Biochemist: The target is the acyl carrier protein AcpP: MSDIAERVKKIVIDHLGVDAEKVSEGASFIDDLGADSLDTVELVMAFEEEFGVEIPDDAADSILTVGDAVKFIEKAQA

The starting nanobody, numbered sequentially along its chain, is: EVQLVESGGGLVEAGGSLRLSCVASGLTFSDYEMAWFRQVPGQEREFVSHITSKKDRTYYADSVKGRFTISRDNAKNAMYLQMNELKPDDTAVYYCAAALRPIMSIRLPRNYDFWGQGTQVTVSS

The predicted pose of the binder on its target:
């Protein structure tokens, strides 16, 4: 099921204001999607709220792409 | 060689104010994300505030939100921390830190490339 992936994609589109076609699983938040350091803070907070998970700073530091976010959330909700 | 030098620390009574400065050299200051951290002996460095290189967007730790204001003056290669309504719990060595590019976790000291030597702030009751 790609429900998590679709919800992650929507959050990214809404917070970064990017075209949906740019939001692939391999897309880097910073390098490909243009996030600044506070955009990343806001994205992490939005993921936590949407999915009911906690993303510690050490884990957030490793969430570099859209796919990284999806994988983390899948594991945290499993 | 990049150098960050903090100043403005000192002894102040609770409820008082201090303004810290961080002056940078050896770098293109406007390209850098900047932050303040603080440390009490025997504890890990604690995040205080961050200011981005673009648009001067700011973020604060909950413990200082509403009392502290971070700012920068790129013409002077300086970052500032205005500290109002100081409490004894704010007593610490305050460090400025810099990172060349956007980072994923602004609260983690390891993500910052350059650090100052620190300035002591002591808030008496």
């Amino acid at each position: 099921m790609s429900d998590i992936a679709e919800r992650v994609k929507k959050i990214v589109i809404d917070h970064l204001g990017v075209d949906a076609e740019k939001v692939s699983e391999g897309a880097s938040f910073i390098d490909d999607l243009g996030a600044d350091s506070l955009d990343t803070v806001e994205l992490v907070m939005a993921f936590e709220e949407e999915f009911g998970v906690e993303i510690p700073d050490d884990a957030a530091d490793s969430i570099l792409t859209v796919g990284d976010a999806v994988k983390f959330i899948e594991k945290a909700q499993a | 060689e990049v150098q960050l030098v903090e100043s403005g620390g000192g002894l102040v009574e609770a409820g008082g104010s201090l303004r810290l400065s961080c002056v940078a050299s050896g770098l293109t200051f406007s390209d850098y994300e900047m932050a303040w951290f603080r440390q009490v002996p025997g504890q890990e460095r604690e995040f205080v505030s961050h200011i981005t290189s673009k648009k001067d967007r700011t973020y604060y730790a909950d413990s200082v939100k509403g009392r502290f204001t971070i700012s920068r003056d790129n013409a002077k290669n300086a970052m500032y921390l205005q500290m109002n309504e100081l409490k004894p719990d704010d007593t610490a060595v305050y460090y400025c830190a810099a990172a060349l590019r956007p980072i994923m976790s602004i609260r983690l000291p390891r993500n910052y490339d350059f650090w100052g030597q620190g300035t002591q702030v002591t808030v008496s009751s």

Structural biologist: Every structure and binding outcome here is a model's prediction, not a measurement.

Biochemist: What happens in the first trial, with T52N and I103L?

Structural biologist: The binder's Thr52, in CDR2, rests against target Leu38, while Ile103, in CDR3, hydrogen-bonds through its backbone to target Ser37 and Thr40. The pair is predicted to be tolerated, with little change, so the starting design remains the current lead. Leu103 keeps those bonds, and Asn52 trades its contact for a hydrogen bond to target Asp36, perhaps an even exchange.

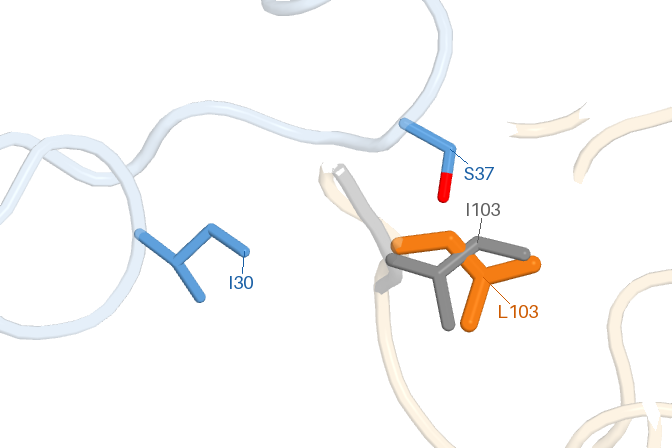
I103L is shown near Ile30 and Ser37, with the old side chain gray, the new one orange and target residues blue. Each close-up shows one of several predicted models, with close polar atoms joined by dashes; the text follows the consensus of the predictions, so the two can differ.

Biochemist: And I103L with L108P?

Structural biologist: Leu108, in CDR3, lies against target Asp57 and Asp61. Predicted affinity increases, and both swaps enter the current lead. Pro108 retains the Asp57 contact, and the binder's Ser105 rearranges its hydrogen bonds to concentrate on Asp61. Proline may steady the loop, though it isn't tested alone.

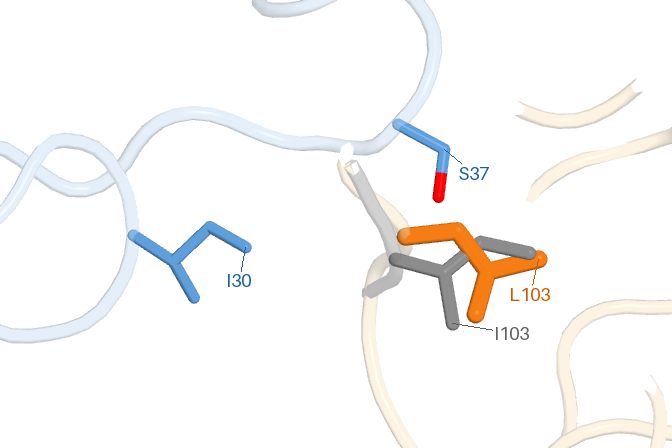
I103L appears beside target Ile30 and Ser37.

Biochemist: What about Y59F and S105A?

Structural biologist: Tyr59, in CDR2, touches target Leu38; Ser105 touches target Asp57 and hydrogen-bonds to Asp61. Predicted affinity decreases. Both nonpolar contacts survive, but the bonds to Asp61 vanish. Losing the serine hydroxyl is a plausible cause, although tyrosine's goes too.

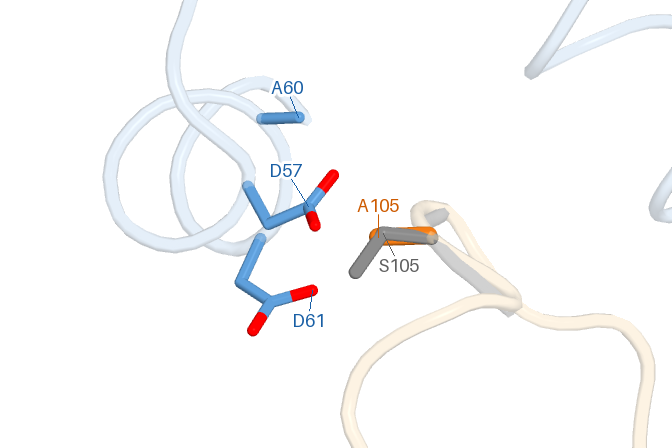
S105A is drawn with target Asp57, Ala60 and Asp61.

Biochemist: Suppose we make Y59D and I106F?

Structural biologist: Tyr59 and CDR3's Ile106 cover target Leu38 and Val41, respectively. This is predicted to be severely damaging, and no reliable binding arrangement emerges. Aspartate brings negative charge to a greasy patch on an acidic protein, and phenylalanine may crowd it.

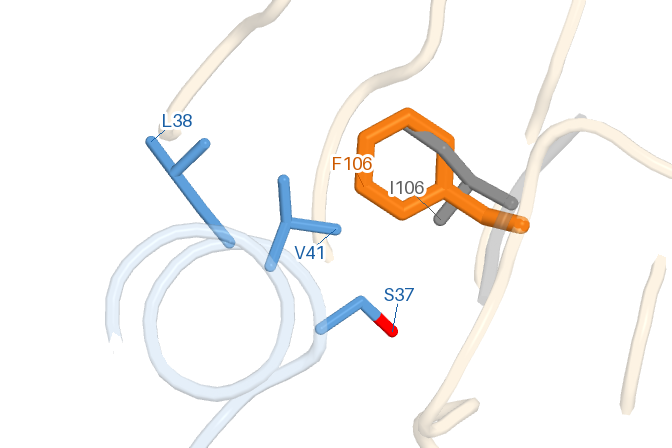
I106F is shown with target Ser37, Leu38 and Val41.

Biochemist: How do L103F and M104F fare?

Structural biologist: Leu103 bonds to the target through its backbone, and Met104 nestles against target Ile30 and Thr40. Predicted affinity drops sharply. Phe103 keeps the bonds, while Phe104 leaves Ile30 and reaches target Phe29 and Ile63. The rings may be too bulky, but the contacts don't clearly explain the loss.

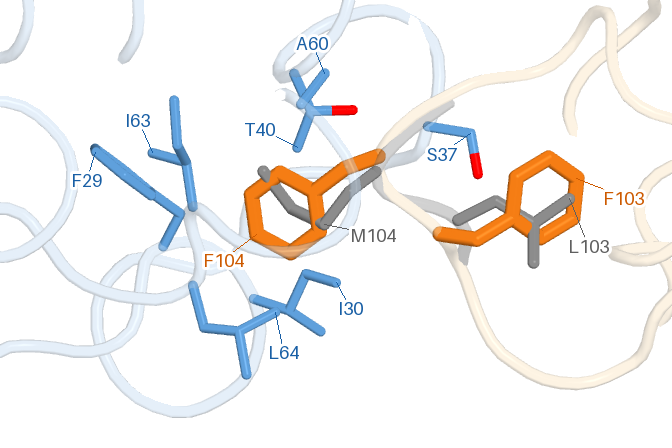
M104F and L103F appear among target Phe29, Ile30, Thr40 and Ile63.

Biochemist: And Y59F with R107Y?

Structural biologist: Tyr59 sits on target Leu38, and CDR3's Arg107 only grazes target Asp57. The combination is predicted to be highly damaging. Phe59 adds target Val41 and Tyr107 leans on Asp57, but binder Ser105 switches its bonding from Asp61 to Asp57. That shift, or losing a positive charge, could be responsible.

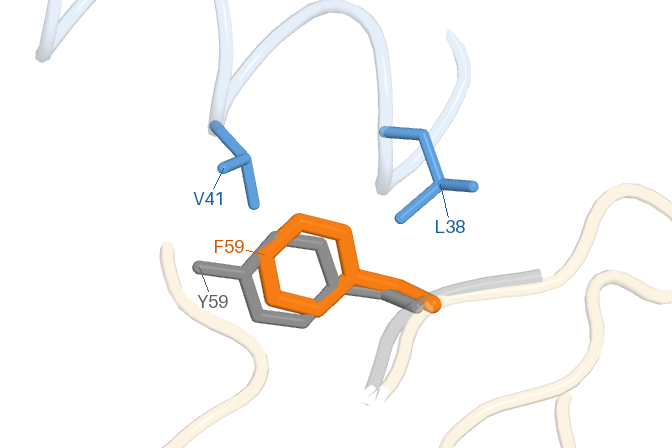
Y59F is drawn beside target Leu38 and Val41.

Biochemist: What do M104F and S105Q do?

Structural biologist: Met104 contacts target Ile30 and Thr40, and Ser105 bonds to target Asp61. Predicted affinity decreases steeply, with no dependable placement of the binder. Enlarging adjacent residues may keep the loop from seating.

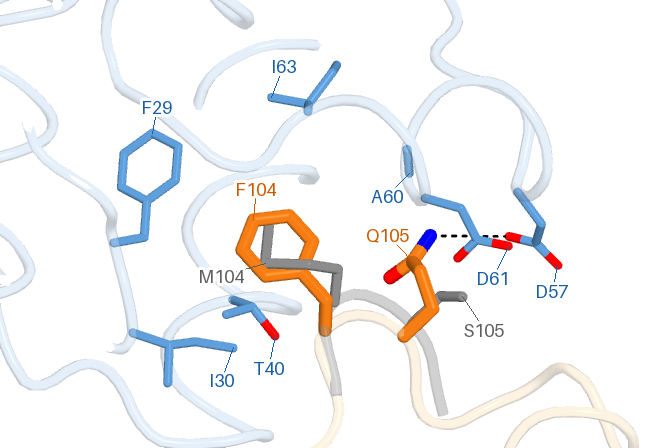
M104F and S105Q are shown with target Ile30, Thr40, Asp57 and Asp61.

Biochemist: How about L103K and I106L?

Structural biologist: Leu103 makes backbone bonds to target Ser37 and Thr40, and Ile106 touches target Val41. There is a large decrease in predicted affinity. Yet Lys103 preserves the bonds, and Leu106 touches both Val41 and Ser37, so the contacts leave this unexplained.

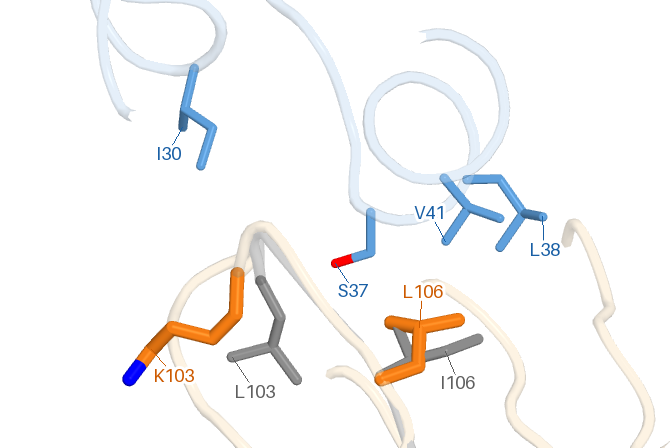
L103K and I106L appear with target Ile30, Ser37, Leu38 and Val41.

Biochemist: What follows from Y59L and P108R?

Structural biologist: Tyr59 meets target Leu38, and Pro108 meets target Asp57. Together the swaps are predicted to be very damaging. Leu59 still reaches Leu38, and Arg108 forms a salt bridge with target Asp61. However, binder Ser105 loses a hydrogen bond there, and binder Arg110 loses its salt bridges. The new arginine may displace existing partners.

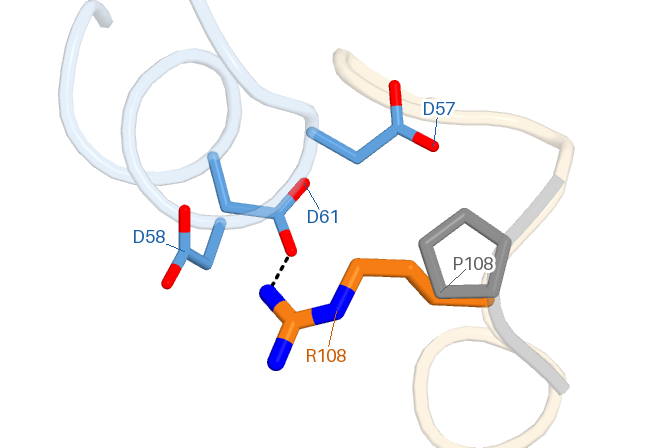
P108R is drawn with target Asp57, Asp58 and Asp61.

Biochemist: And S105Y with R110H?

Structural biologist: Ser105 bonds to target Asp61, while CDR3's Arg110 pairs with the charges of target Asp58 and Asp61. Predicted affinity falls heavily, and the complex has no trustworthy geometry. Tyrosine may not fit serine's space, and histidine is mostly uncharged.

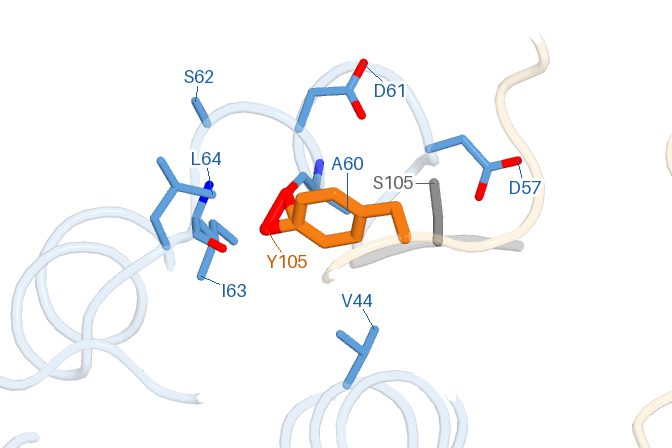
S105Y is shown near target Val44, Asp57, Ala60 and Asp61.

Biochemist: What about L103Y and S105N?

Structural biologist: Leu103's backbone holds target Ser37 and Thr40, and Ser105 holds target Asp61. These swaps are predicted to be strongly damaging, leaving the binding mode uncertain. Even asparagine might be too large at 105, though the tyrosine could contribute.

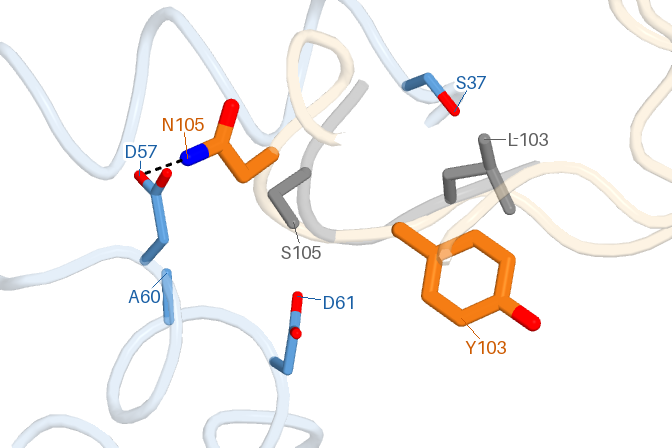
S105N and L103Y appear with target Ser37, Asp57, Ala60 and Asp61.

Biochemist: Where do T58F and P102K take us?

Structural biologist: Thr58, in CDR2, brushes target Leu38, and Pro102, in CDR3, rests on target Ile30 and Asp36. Predicted affinity decreases. Phe58 stays peripheral, and Lys102 keeps only Ile30. Binder Arg107 gains a salt bridge to target Asp57, but proline's fit or rigidity may matter more.

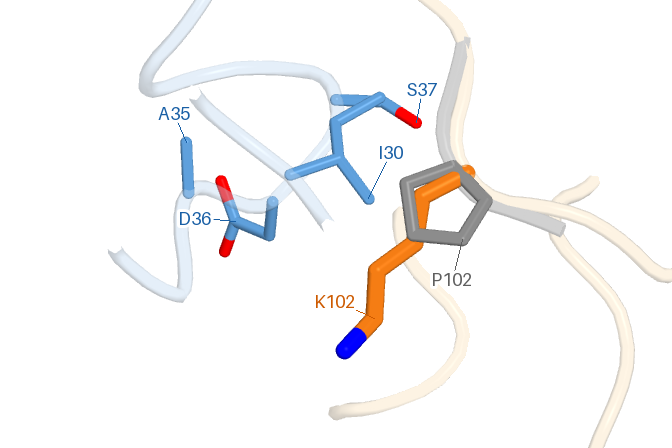
P102K is drawn with target Ile30, Ala35, Asp36 and Ser37.

Biochemist: And R57Q with I106T?

Structural biologist: The binder's Arg57, in CDR2, touches target Leu38 and forms salt bridges with Asp36, Asp39 and Glu42; Ile106 covers target Val41. Predicted affinity decreases greatly. Gln57 retains only Leu38, and Thr106 scarcely reaches Val41. Lost charge pairing and weaker hydrophobic contact probably both count.

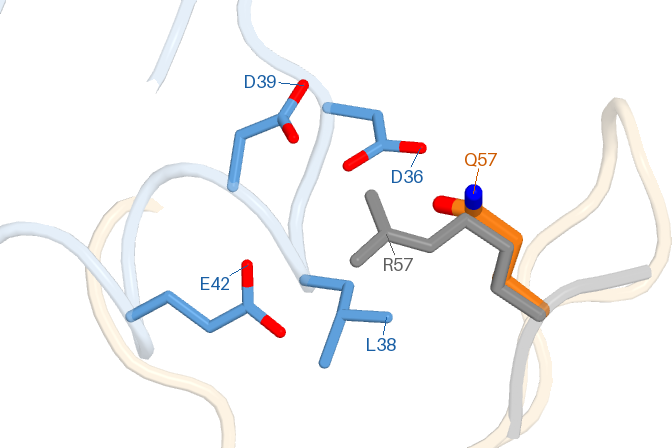
R57Q is shown with target Asp36, Leu38, Asp39 and Glu42.

Biochemist: What happens with L103H and R110H?

Structural biologist: Leu103 supplies backbone bonds, and Arg110 bridges to target Asp58 and Asp61. The pair is predicted to be tolerated, with no clear gain, so the current lead stands. His103 keeps the bonds, His110 only skims Asp61, and binder His50 gains contact with target Leu38. Those salt bridges seem dispensable here, pointing to S105Y as the likelier problem earlier.

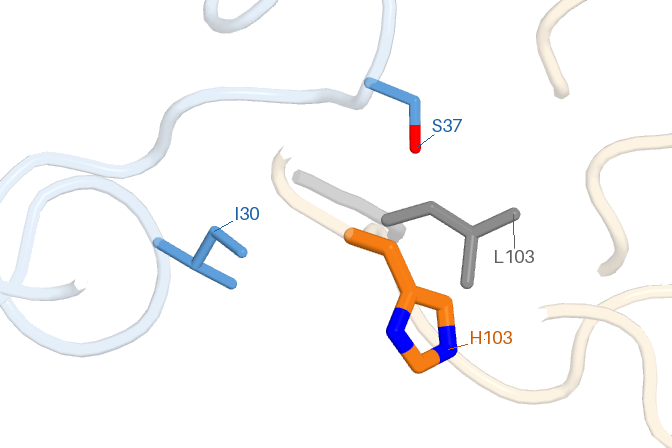
L103H appears beside target Ile30 and Ser37.

Biochemist: How about S105H and R107H?

Structural biologist: Ser105 bonds to target Asp61, and Arg107 lightly contacts target Asp57. Predicted affinity plunges, and no convincing complex forms. Crowding at 105 is again plausible, alongside the lost charge.

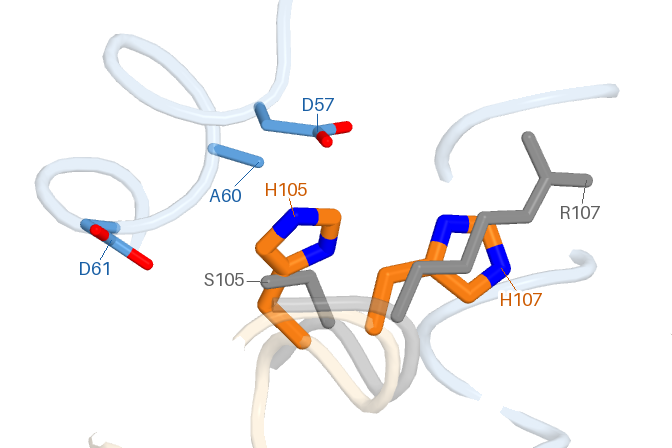
S105H and R107H are drawn with target Asp57, Ala60 and Asp61.

Biochemist: And M104F with S105W?

Structural biologist: Met104 lies on target Ile30 and Thr40, with Ser105 against Asp57 and Asp61. The change is predicted to be severely damaging. Phe104 spreads onto target Phe29, Ile63 and Leu64, and Trp105 reaches target Val44, Ile55 and Ala60. But Trp105 and binder Asn111 make no hydrogen bonds to Asp61, suggesting that the extra burial disrupts the loop's polar contacts.

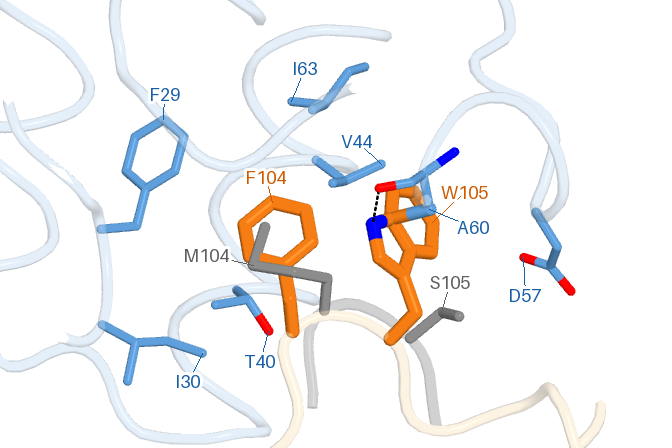
M104F and S105W appear among target Phe29, Thr40, Val44, Ala60 and Ile63.

Biochemist: What do S105A and N111S give?

Structural biologist: Ser105 and Asn111, both in CDR3, hydrogen-bond to target Asp61. Predicted affinity decreases. Ala105 touches only target Asp57, and Ser111 hardly reaches Asp61. Both alanine trials cost less than those with larger residues at 105, consistent with a tight site that prefers a hydroxyl.

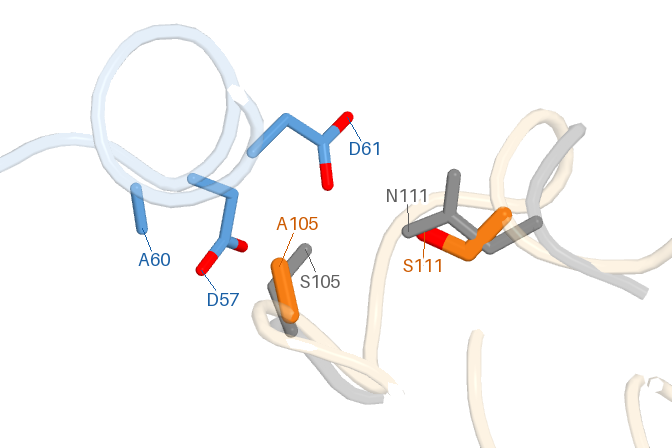
S105A and N111S are shown with target Asp57, Ala60 and Asp61.

Biochemist: What about L100A and M104L?

Structural biologist: Leu100, in CDR3, has no consistent target contact, while Met104 touches target Ile30 and Thr40. The pair is predicted to be advantageous and joins the current lead. Leu104 contacts target Ile30, Asp61 and Leu64, with a backbone bond to Thr40. Leucine may fit this largely hydrophobic spot better, though Ala100, still making no lasting contact, could help indirectly.

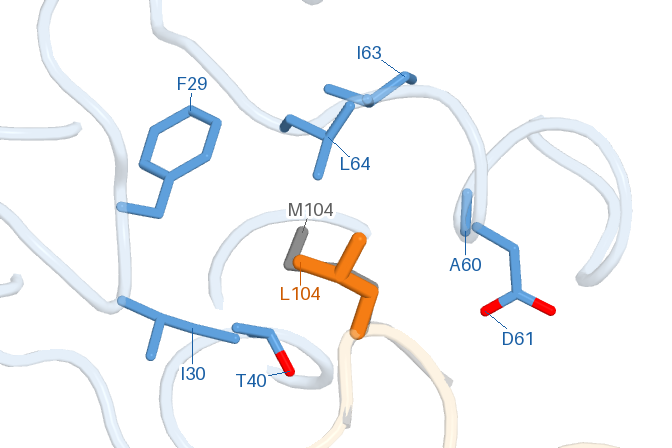
M104L is drawn with target Ile30, Thr40, Asp61 and Leu64.

Biochemist: And T58A with D113A?

Structural biologist: Thr58 grazes target Leu38, and CDR3's Asp113 makes no sustained contact. Predicted affinity increases, and both swaps carry forward. Neither alanine adds contacts, though binder Glu33 and His50 engage target Ser37 more, and Leu104 loses its backbone bond. Removing negative charge may reduce repulsion from the acidic target, but the contacts don't settle it.

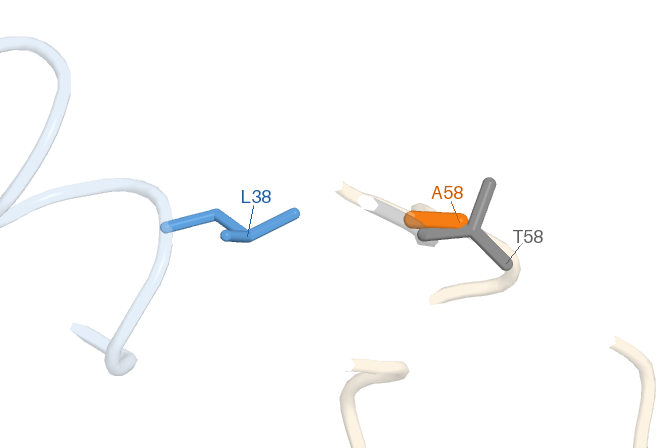
T58A is shown beside target Leu38.

Biochemist: Which design is best overall?

Structural biologist: That one, carrying T58A, L100A, I103L, M104L, L108P and D113A. Its predicted affinity is far above the start's, and its interface is modelled with confidence.

Its sequence is: EVQLVESGGGLVEAGGSLRLSCVASGLTFSDYEMAWFRQVPGQEREFVSHITSKKDRAYYADSVKGRFTISRDNAKNAMYLQMNELKPDDTAVYYCAAAARPLLSIRPPRNYAFWGQGTQVTVSS

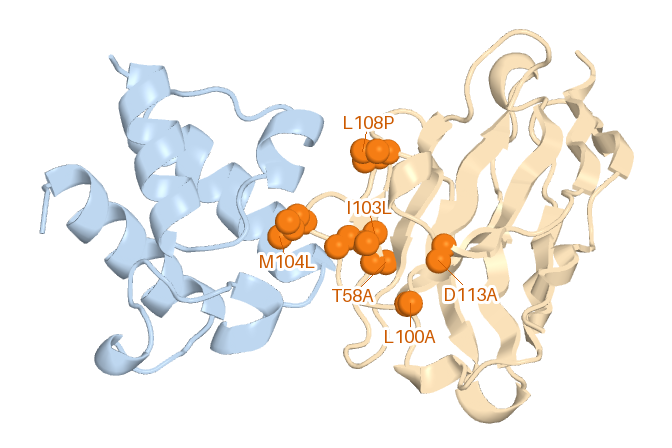
The whole final complex shows the target in pale blue, the binder in pale orange and the changed side chains as orange spheres.

Biochemist: So what does this target want from a binder?

Structural biologist: The predictions favor compact hydrophobic contacts alongside well-placed partners for the target's acidic residues. In CDR2, that means Arg57 facing target Asp36, Asp39 and Glu42, and Tyr59 over Leu38 and Val41. In CDR3, they favor Pro102 and Leu104 against target Ile30, position 103's backbone bonding to Ser37 and Thr40, Ile106 on Val41, and Pro108 by Asp57. Small, polar Ser105 and its partner Asn111 hold target Asp61, while Arg110 appears more replaceable.

They disfavor an aromatic ring at 104, anything larger than serine at 105, and lysine or arginine at 102, 103 or 108, despite the target's acidity. Because the swaps come in pairs, these preferences for individual positions remain inferences.